# Side chains at the interface of a minibinder and an N-acetyltransferase

The target is an N-acetyltransferase from Ramlibacter.

Target sequence: MGRVFAFELHNRLIGTIRLVPLGHGLTLTEQLLQISHPQALSHWPKAWDAGRLVIAPEYRVGQDVLKRCLHLTLTDLLEHADVENLVGSCTHILSRLYRRFGFNLVARDVLLPGTEKTYCLIHGEVERVRDALAPSAIEA

Starting minibinder sequence: MDIDDIKLVEGNPMKVKIDGKEYLVYEFETDDYIYRIYYEEGDDDTYKFVVYDKKTGKIVDEEDGKFDV

The two are predicted to dock like this:
């Protein structure tokens, strides 16, 4: 149901990401959305959760590696699935980073019940995110 | 910068039982290595990964950590 990818550079994995369709109660993001946006499934049809993202520390300088990794991921996902909306949960600092890739902050400080942990929730329309992740002609 | 050399690899899911605890594991293969990433059920924040050298079958790297997102 979900798909897990890794990013390979020169025979080594440098990161991972997980993509899971909403509607099955499978992810932290969906649990948090049920608290903050209980109508998310009806308001955001064909929604997928992008999570469990990690990039190796030596490749976190700047945004170029992350942008490329997300571009490859979304390109593959769109070839194999019907996606209109992307969601995620992250820290507030990372939510500001993801705004550059076409996401919006839709909730902040959402408490995970039974814990002291809070999360920001983000959402992006897939076409907007795809456009933001596309290679820039200006960089040429 | 070698960003054009980055490629996407899809993981193969399997379930593994270690010391009575069940893990959902995704396995990835490169030319020389096998990577296994263990997701703990009920904990979406953390992972363990293990890297095996294909020639020797021995673990060459192991890390517990938290996802960035």
């Amino acid at each position: 149901m979900g798909r897990v990818f890794a990013f390979e550079l020169h025979n080594r994995l440098i990161g991972t990401i997980r993509l899971v369709p909403l509607g099955h109660g499978l992810t932290l993001t969906e649990q948090l959305l049920q608290i903050s946006h209980p109508q998310a499934l009806s308001h955001w049809p064909k929604a997928w959760d992008a999570g469990r993202l990690v990039i190796a520390p030596e490749y976190r300088v700047g945004q170029d590696v992350l942008k490329r990794c997300l571009h490859l991921t979304l390109t593959d996902l769109l070839e194999h699935a019907d996606v209109e909306n992307l969601v995620g949960s992250c820290t507030h600092i990372l939510s500001r980073l993801y705004r550059r890739f076409g996401f919006n902050l839709v909730a902040r400080d959402v408490l995970l019940p039974g814990t002291e942990k809070t999360y920001c929730l983000i959402h992006g329309e897939v076409e907007r995110v795809r456009d933001a992740l596309a290679p820039s002609a200006i960089e040429a | 910068m070698d960003i054009d050399d980055i490629k996407l690899v899809e993981g193969n899911p399997m379930k593994v039982k270690i010391d009575g605890k069940e893990y959902l594991v995704y396995e990835f293969e490169t030319d020389d290595y096998i990577y296994r990433i263990y997701y703990e059920e009920g904990d979406d924040d953390t992972y363990k990964f293990v890297v095996y050298d294909k020639k020797t079958g021995k673990i060459v790297d192991e890390e517990d950590g938290k996802f960035d997102v």

All structures and binding outcomes here are computed predictions, with no affinity measurements behind them.

## Round 1: Y47H, F67L

The starting design is our first reference, the best design so far. Its Y47, in strand 5, grazes target V54, while its loop residue F67 packs against target R52 and V54. Replacing both leaves predicted affinity at about parity, so the reference stays.

H47 has no steady contact, and L67 reaches only V54. Binder D68 loses its hydrogen bonds to the target L53 and I55 backbone, but binder D43 and D44 gain bonds to target R52, which may compensate.

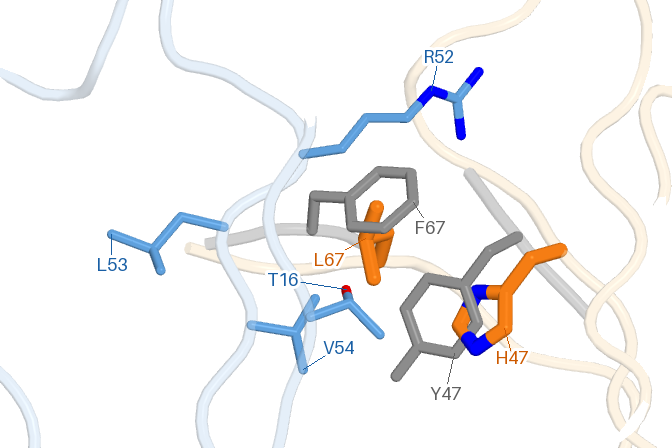
F67L and Y47H near target T16, R52, L53 and V54, with old side chains gray, new ones orange and target residues blue. These views use one predicted model apiece and draw its polar contacts as dashes; only those that persist from model to model count as bonds in the text.

## Round 2: M1E, K7Y, G11W

Binder M1 has no steady target contact. K7, in strand 1, and G11, just beyond it, form backbone hydrogen bonds with target E8 and V4. This variant is predicted to be a weaker binder than the reference and is dropped.

Both bonds survive and W11 adds packing on target A6, while E1 remains free. However, binder F28 loses target F5, and binder T30 loses target E8 and the N11 backbone. The added bulk may displace these neighbors.

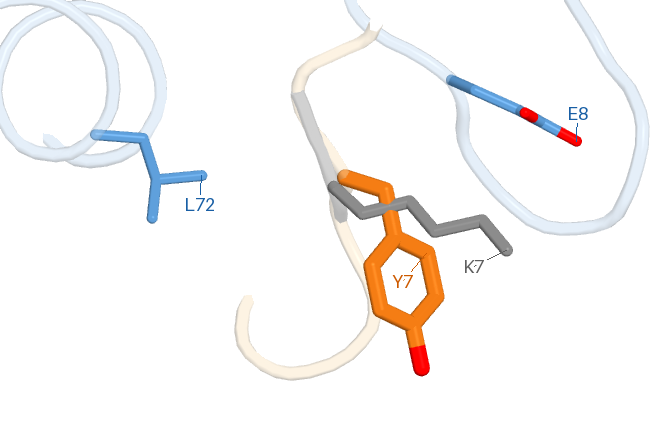
K7Y beside target E8 and L72.

## Round 3: K7I, V9T, Y35F

Binder K7 and V9 pair through their backbones with target E8 and A6. Y35, in strand 4, lies against target R12 and L13 and hydrogen-bonds to the L13 backbone. From what the model says, the replacements likely diminish binding, and none is kept.

Strand pairing persists, and I7 adds packing on E8. F35 still packs but has no hydroxyl for the hydrogen bond. That loss, or removing a positive charge beside acidic E8, could contribute.

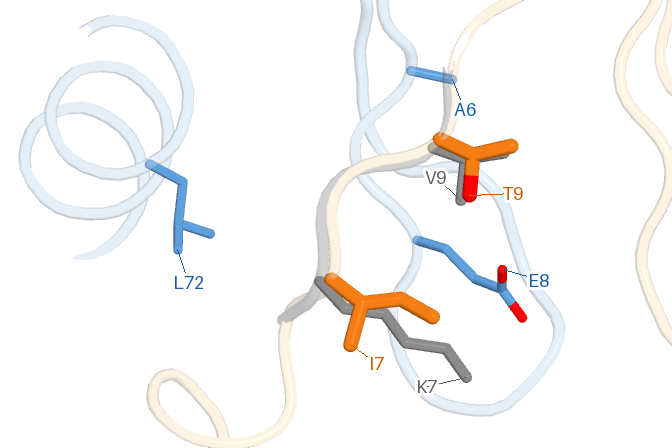
K7I and V9T with target A6, E8 and L72.

## Round 4: L8Y, Y26K, F28L

Binder L8 sits between target strand residues F5 and F7 and helix residues T73 and D76. In strand 3, Y26 touches target V4, and F28 covers target V4, F5, A6 and L13. The variant shows a large loss in predicted affinity and is discarded.

No reliable bound arrangement emerges. Tyrosine may crowd the leucine's site, while lysine and leucine offer less flat surface than the rings they replace, but these effects cannot be separated.

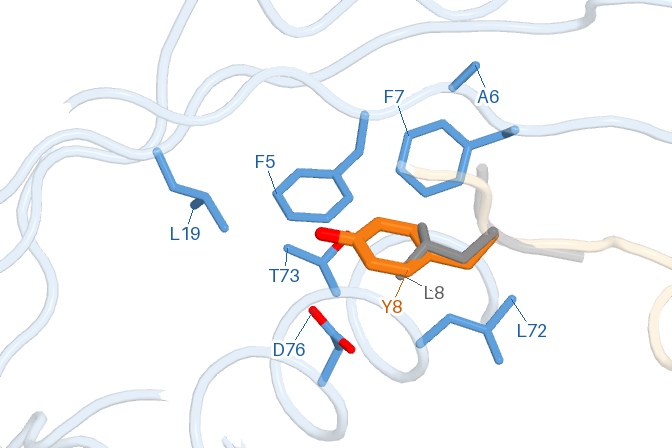
L8Y among target F5, A6, F7, L19, L72, T73 and D76.

## Round 5: V9L, Y39V

Binder V9 makes a backbone bond with target A6, and Y39, in strand 4, rests on target V4 and R52. The variant is predicted to be a stronger binder and becomes the reference.

L9 keeps the bond and reaches target E8, whose side chain has a nonpolar stem suitable for packing. V39 touches only R52, and binder Y26 gains a hydrogen bond to that arginine. Longer reach at 9 and extra room at 39 are both plausible benefits.

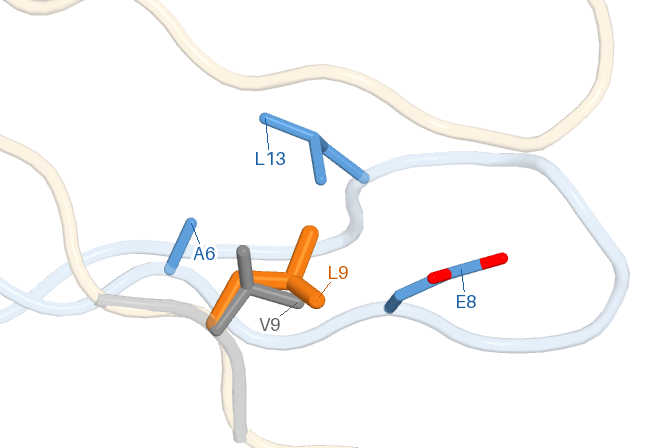
V9L with target A6, E8 and L13.

## Round 6: L8D, L9S, Y35H

Binder L8 contacts target F5, F7, T73 and D76, and binder L9 contacts target A6 and E8. Binder Y35 packs and hydrogen-bonds with target R12 and L13. The model suggests that these replacements greatly diminish binding, so the reference stands.

The complex cannot be modelled with confidence. Aspartate at 8 would put a charge against phenylalanines and near acidic D76, a likely penalty, though the other replacements also shed nonpolar surface.

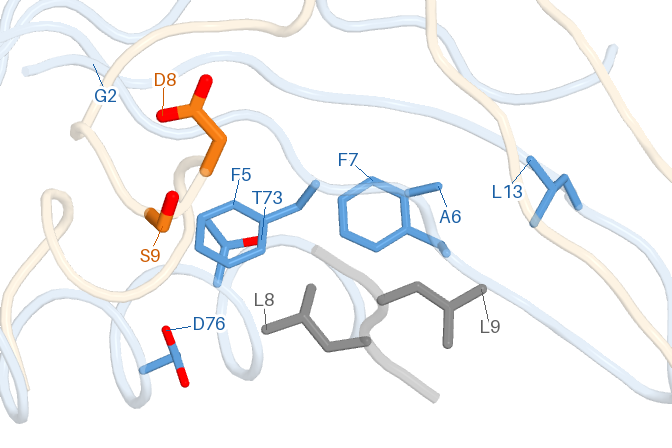
L8D and L9S, overlaid on the reference pose, with target G2, F5, A6, F7, L13, T73 and D76.

## Round 7: G11M, Y47D

Binder G11 bonds to the target V4 backbone, and binder Y47 packs against target V54. The result is a loss in predicted affinity, and neither replacement is retained.

M11 adds contact with target A6, and D47 trades V54 for a salt bridge to target R52. Binder Y26 loses its bond to R52 and, as with G11W, binder F28 loses target F5. The repetition suggests that a bulky residue at 11 disturbs nearby packing.

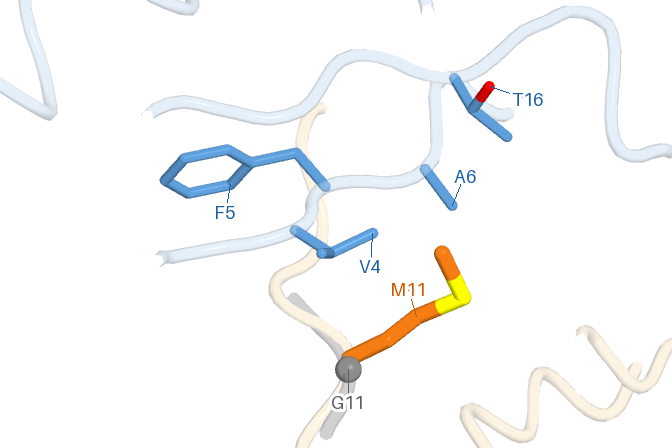
G11M with target V4, F5, A6 and T16.

## Round 8: I6L, Y47I

Binder I6, in the opening loop, nestles among target L9 and I14 and helix residues R68, C69 and L72. Binder Y47 touches target V54. This variant is expected to be a much weaker binder and is set aside.

L6 no longer reaches L72, I47 has no steady partner, and binder F67 loses target R52 and L53. Leucine branches differently from isoleucine and may fit this hollow less well, but the change at 47 could matter as much.

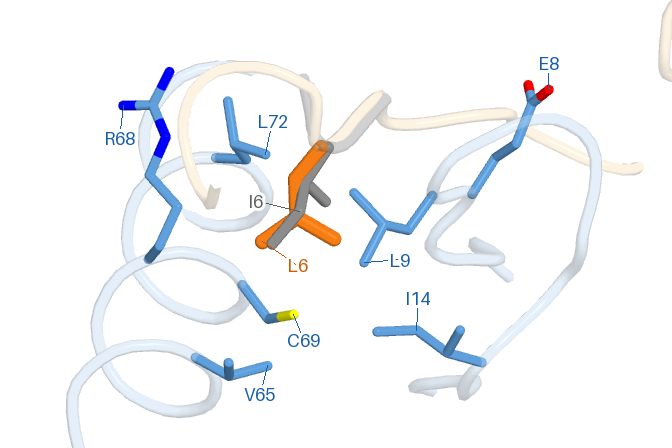
I6L among target E8, L9, I14, V65, R68, C69 and L72.

## Round 9: I3K, D32N, I37Y

Binder I3 leans on target helix residues D64 and R68. Binder D32, in a loop, packs and hydrogen-bonds with target N11, while I37, in strand 4, only brushes target T16. According to the model, the replacements likely enhance binding, and all enter the reference.

K3 keeps both helix contacts, and Y37 packs against T16. Binder Y26 gains target R18, and binder F28 gains target V4. N32 and binder T30 give up their bonds to N11. Better packing across the target's strands may outweigh those polar loop contacts.

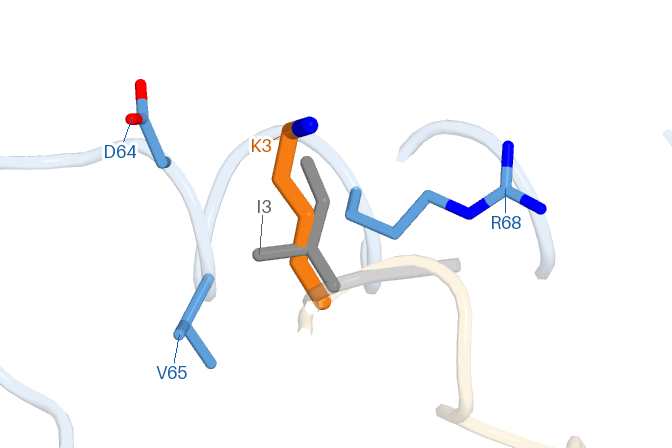
I3K beside target D64, V65 and R68.

## Round 10: K3R, K66R

Binder K3 contacts target D64 and R68, and K66, in strand 6, is at the fringe of target V54. Predicted affinity stays near parity, and the reference is unchanged.

R3 retains only R68, and R66 remains marginal. Both replacements preserve charge and a long, flexible side chain, which probably explains the tolerance.

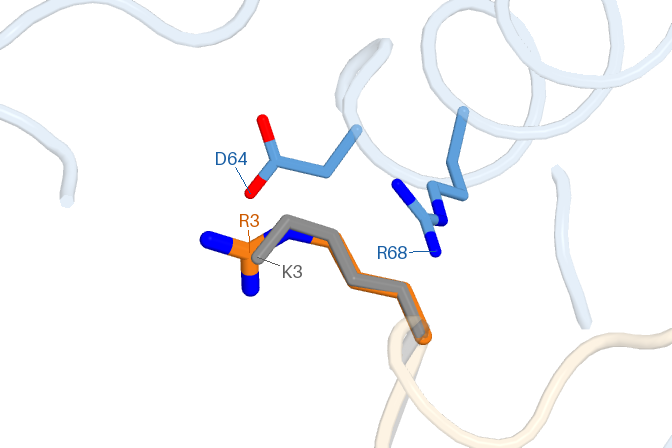
K3R beside target D64 and R68.

## Round 11: K7Y, D45E

Binder K7 pairs with the target E8 backbone. Binder loop residue D45 forms a salt bridge with target K117 and a hydrogen bond with target Y119. The variant is modelled as a far weaker binder and is not kept.

E45 holds the salt bridge but loses Y119, perhaps because glutamate is too long to satisfy both. Y7 keeps its backbone bond, yet nearby packing on target E8, H10 and R68 disappears. K7Y also featured in the predicted loss of round 2, so either replacement may be responsible.

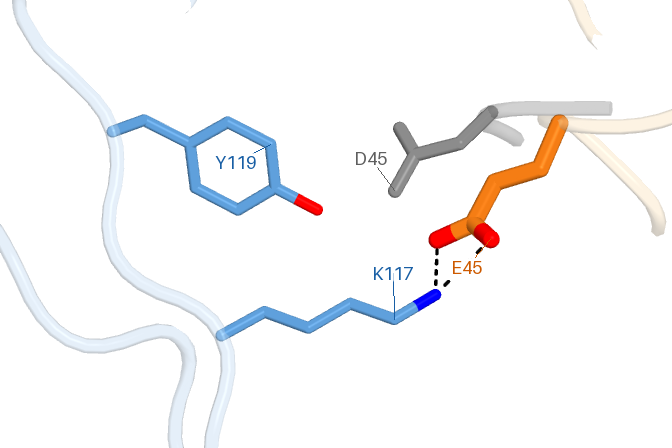
D45E with target K117 and Y119.

## Round 12: L8M, Y37R

Binder L8 packs against target F5, F7, T73 and D76, and binder Y37 against target T16. The model indicates that this pair likely diminishes binding, so the reference holds.

M8 keeps most of the site but exchanges T73 for target L72. R37 leaves T16 and brings a positive charge near target R52, while binder Y26 loses target R18. Repulsion and a poorer fit at 8 are both reasonable explanations.

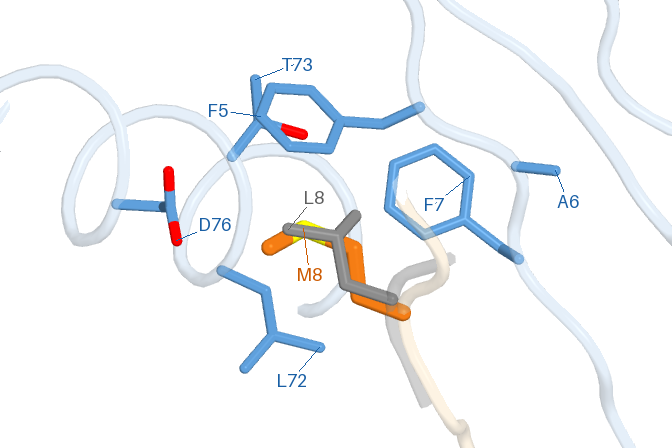
L8M among target F5, A6, F7, L72, T73 and D76.

## Round 13: F28G, Y47W

Binder F28 spans target V4, F5, A6, L13 and T16, while binder Y47 touches target V54. Predicted affinity falls steeply, and the variant is discarded.

There is no trustworthy pose to inspect. Glycine removes the ring covering a largely nonpolar patch and may destabilize its own strand, although tryptophan at 47 could also interfere.

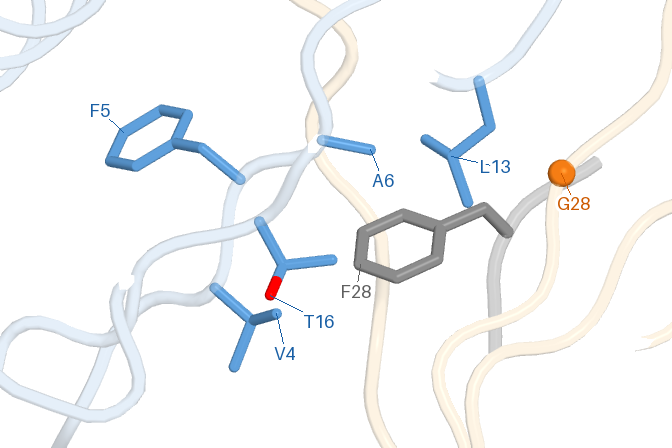
F28G with target V4, F5, A6, L13 and T16.

## Round 14: E10M, V69Q

Binder E10, in strand 1, forms a salt bridge with target R3 and packs on target F5, though it lies near acidic target D76. The binder's terminal V69 contacts target L53 and Y98 and bonds to the L53 backbone. This variant is predicted to bind much more weakly and is dropped.

Its placement on the target is uncertain. Methionine cannot form the salt bridge, and glutamine brings a polar amide to a nonpolar site. Either could be costly.

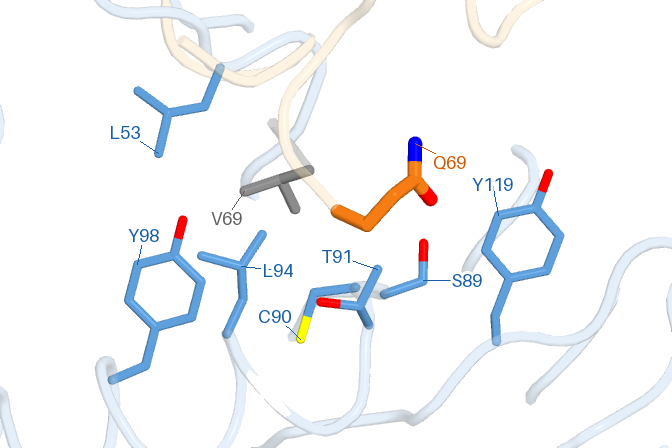
V69Q, overlaid on the reference pose, with target L53, S89, C90, T91, L94, Y98 and Y119.

## Round 15: Y35F, V69I

In the current reference, binder Y35 only packs against target L13, while binder V69 sits at target L53 and Y98. From what the model says, these replacements likely have little effect on binding, and the reference stays.

F35 keeps L13 and, unlike in round 3, there is no hydrogen bond to lose. I69 adds packing on target G51 and G88 and a backbone bond with target R52. Extra contacts evidently need not improve the prediction.

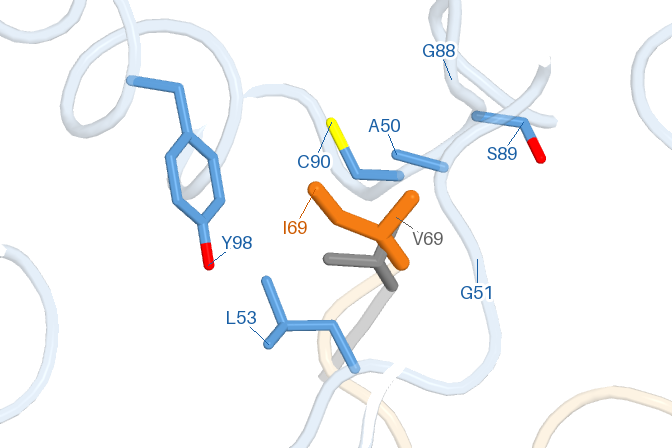
V69I with target A50, G51, L53, G88, S89, C90 and Y98.

## Round 16: V16A, F49L

Neither binder V16, in strand 2, nor F49, in strand 5, has a steady target contact. The variant shows a gain in predicted affinity and becomes the reference.

The smaller side chains also stay clear of the target. Binder V69 leaves target L53 and Y98 and forms backbone bonding with target T91. These contacts do not explain the gain, which may come from the binder's internal packing.

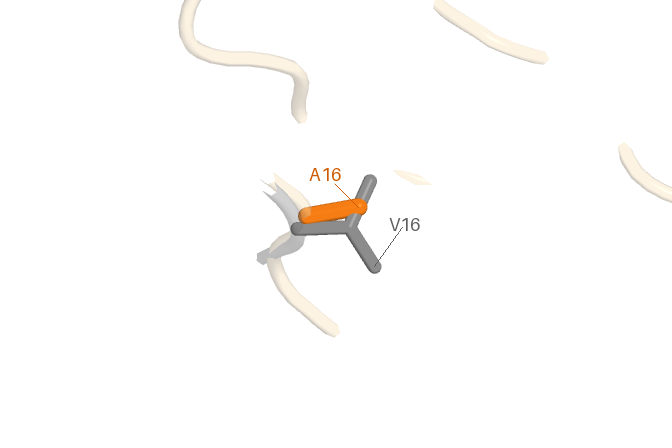
V16A, with no target residue close enough to be drawn.

## Round 17: P13H, T30L

Binder P13, in strand 2, packs on target V4, and binder loop residue T30 skims target E8 and L13. The variant is predicted to be about as effective a binder as the reference and is not adopted.

L30 packs against target E8, N11, R12 and L13, but H13 only grazes target G2 and V4. Binder D68 also loses target V54 and I55. The gains and losses may cancel.

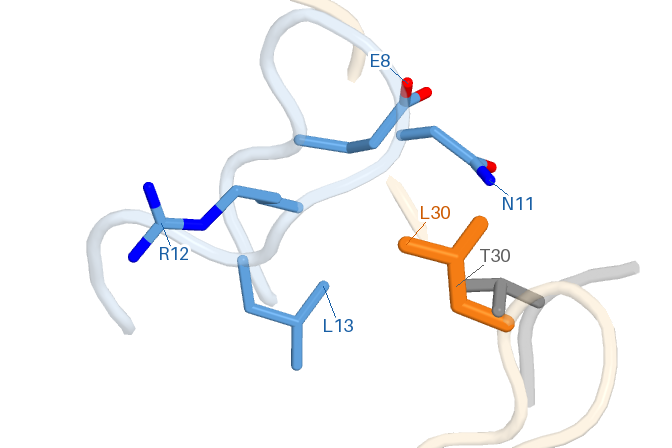
T30L with target E8, N11, R12 and L13.

## The resulting design

The best design is the reference from round 16, carrying I3K, V9L, V16A, D32N, I37Y, Y39V and F49L. It is predicted to bind far better than the start, and its interface is modelled with confidence.

Final sequence: MDKDDIKLLEGNPMKAKIDGKEYLVYEFETDNYIYRYYVEEGDDDTYKLVVYDKKTGKIVDEEDGKFDV

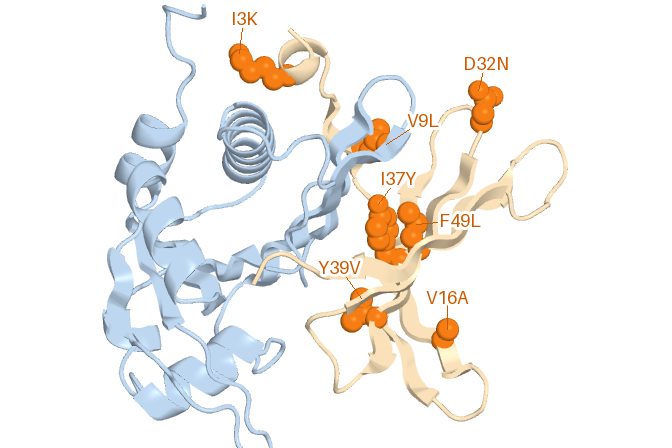
The whole final complex, with the target pale blue, the binder pale orange and side chains that differ from the start as orange spheres.

## What this target wants from a binder

Because replacements came in groups, preferences at single positions remain inferences. The predictions favor a binder whose residues 7, 9 and 11 pair by backbone hydrogen bonds with target E8, A6 and V4. Beside this pairing, binder I6 and L8 fit aliphatic side chains between the target's strand and helix, and binder L9 reaches target E8. Aromatic rings at binder 26, 28 and 37 cover the face running from target V4 to L13, T16 and R18.

Around this core, the predictions favor acidic binder residues facing target bases: E10 with R3, D44 with R52, D45 with K117 and D68 with R60. Binder position 3 accepts lysine or arginine, 35 accepts either tyrosine or phenylalanine in the later design, and 69 accepts valine or isoleucine. Smaller residues at 16, 39 and 49 accompany predicted gains.

The predictions argue against replacing binder K7 or L8, adding bulk at 11, removing the ring at 28, placing a positive charge at 37 near target R52, or lengthening D45.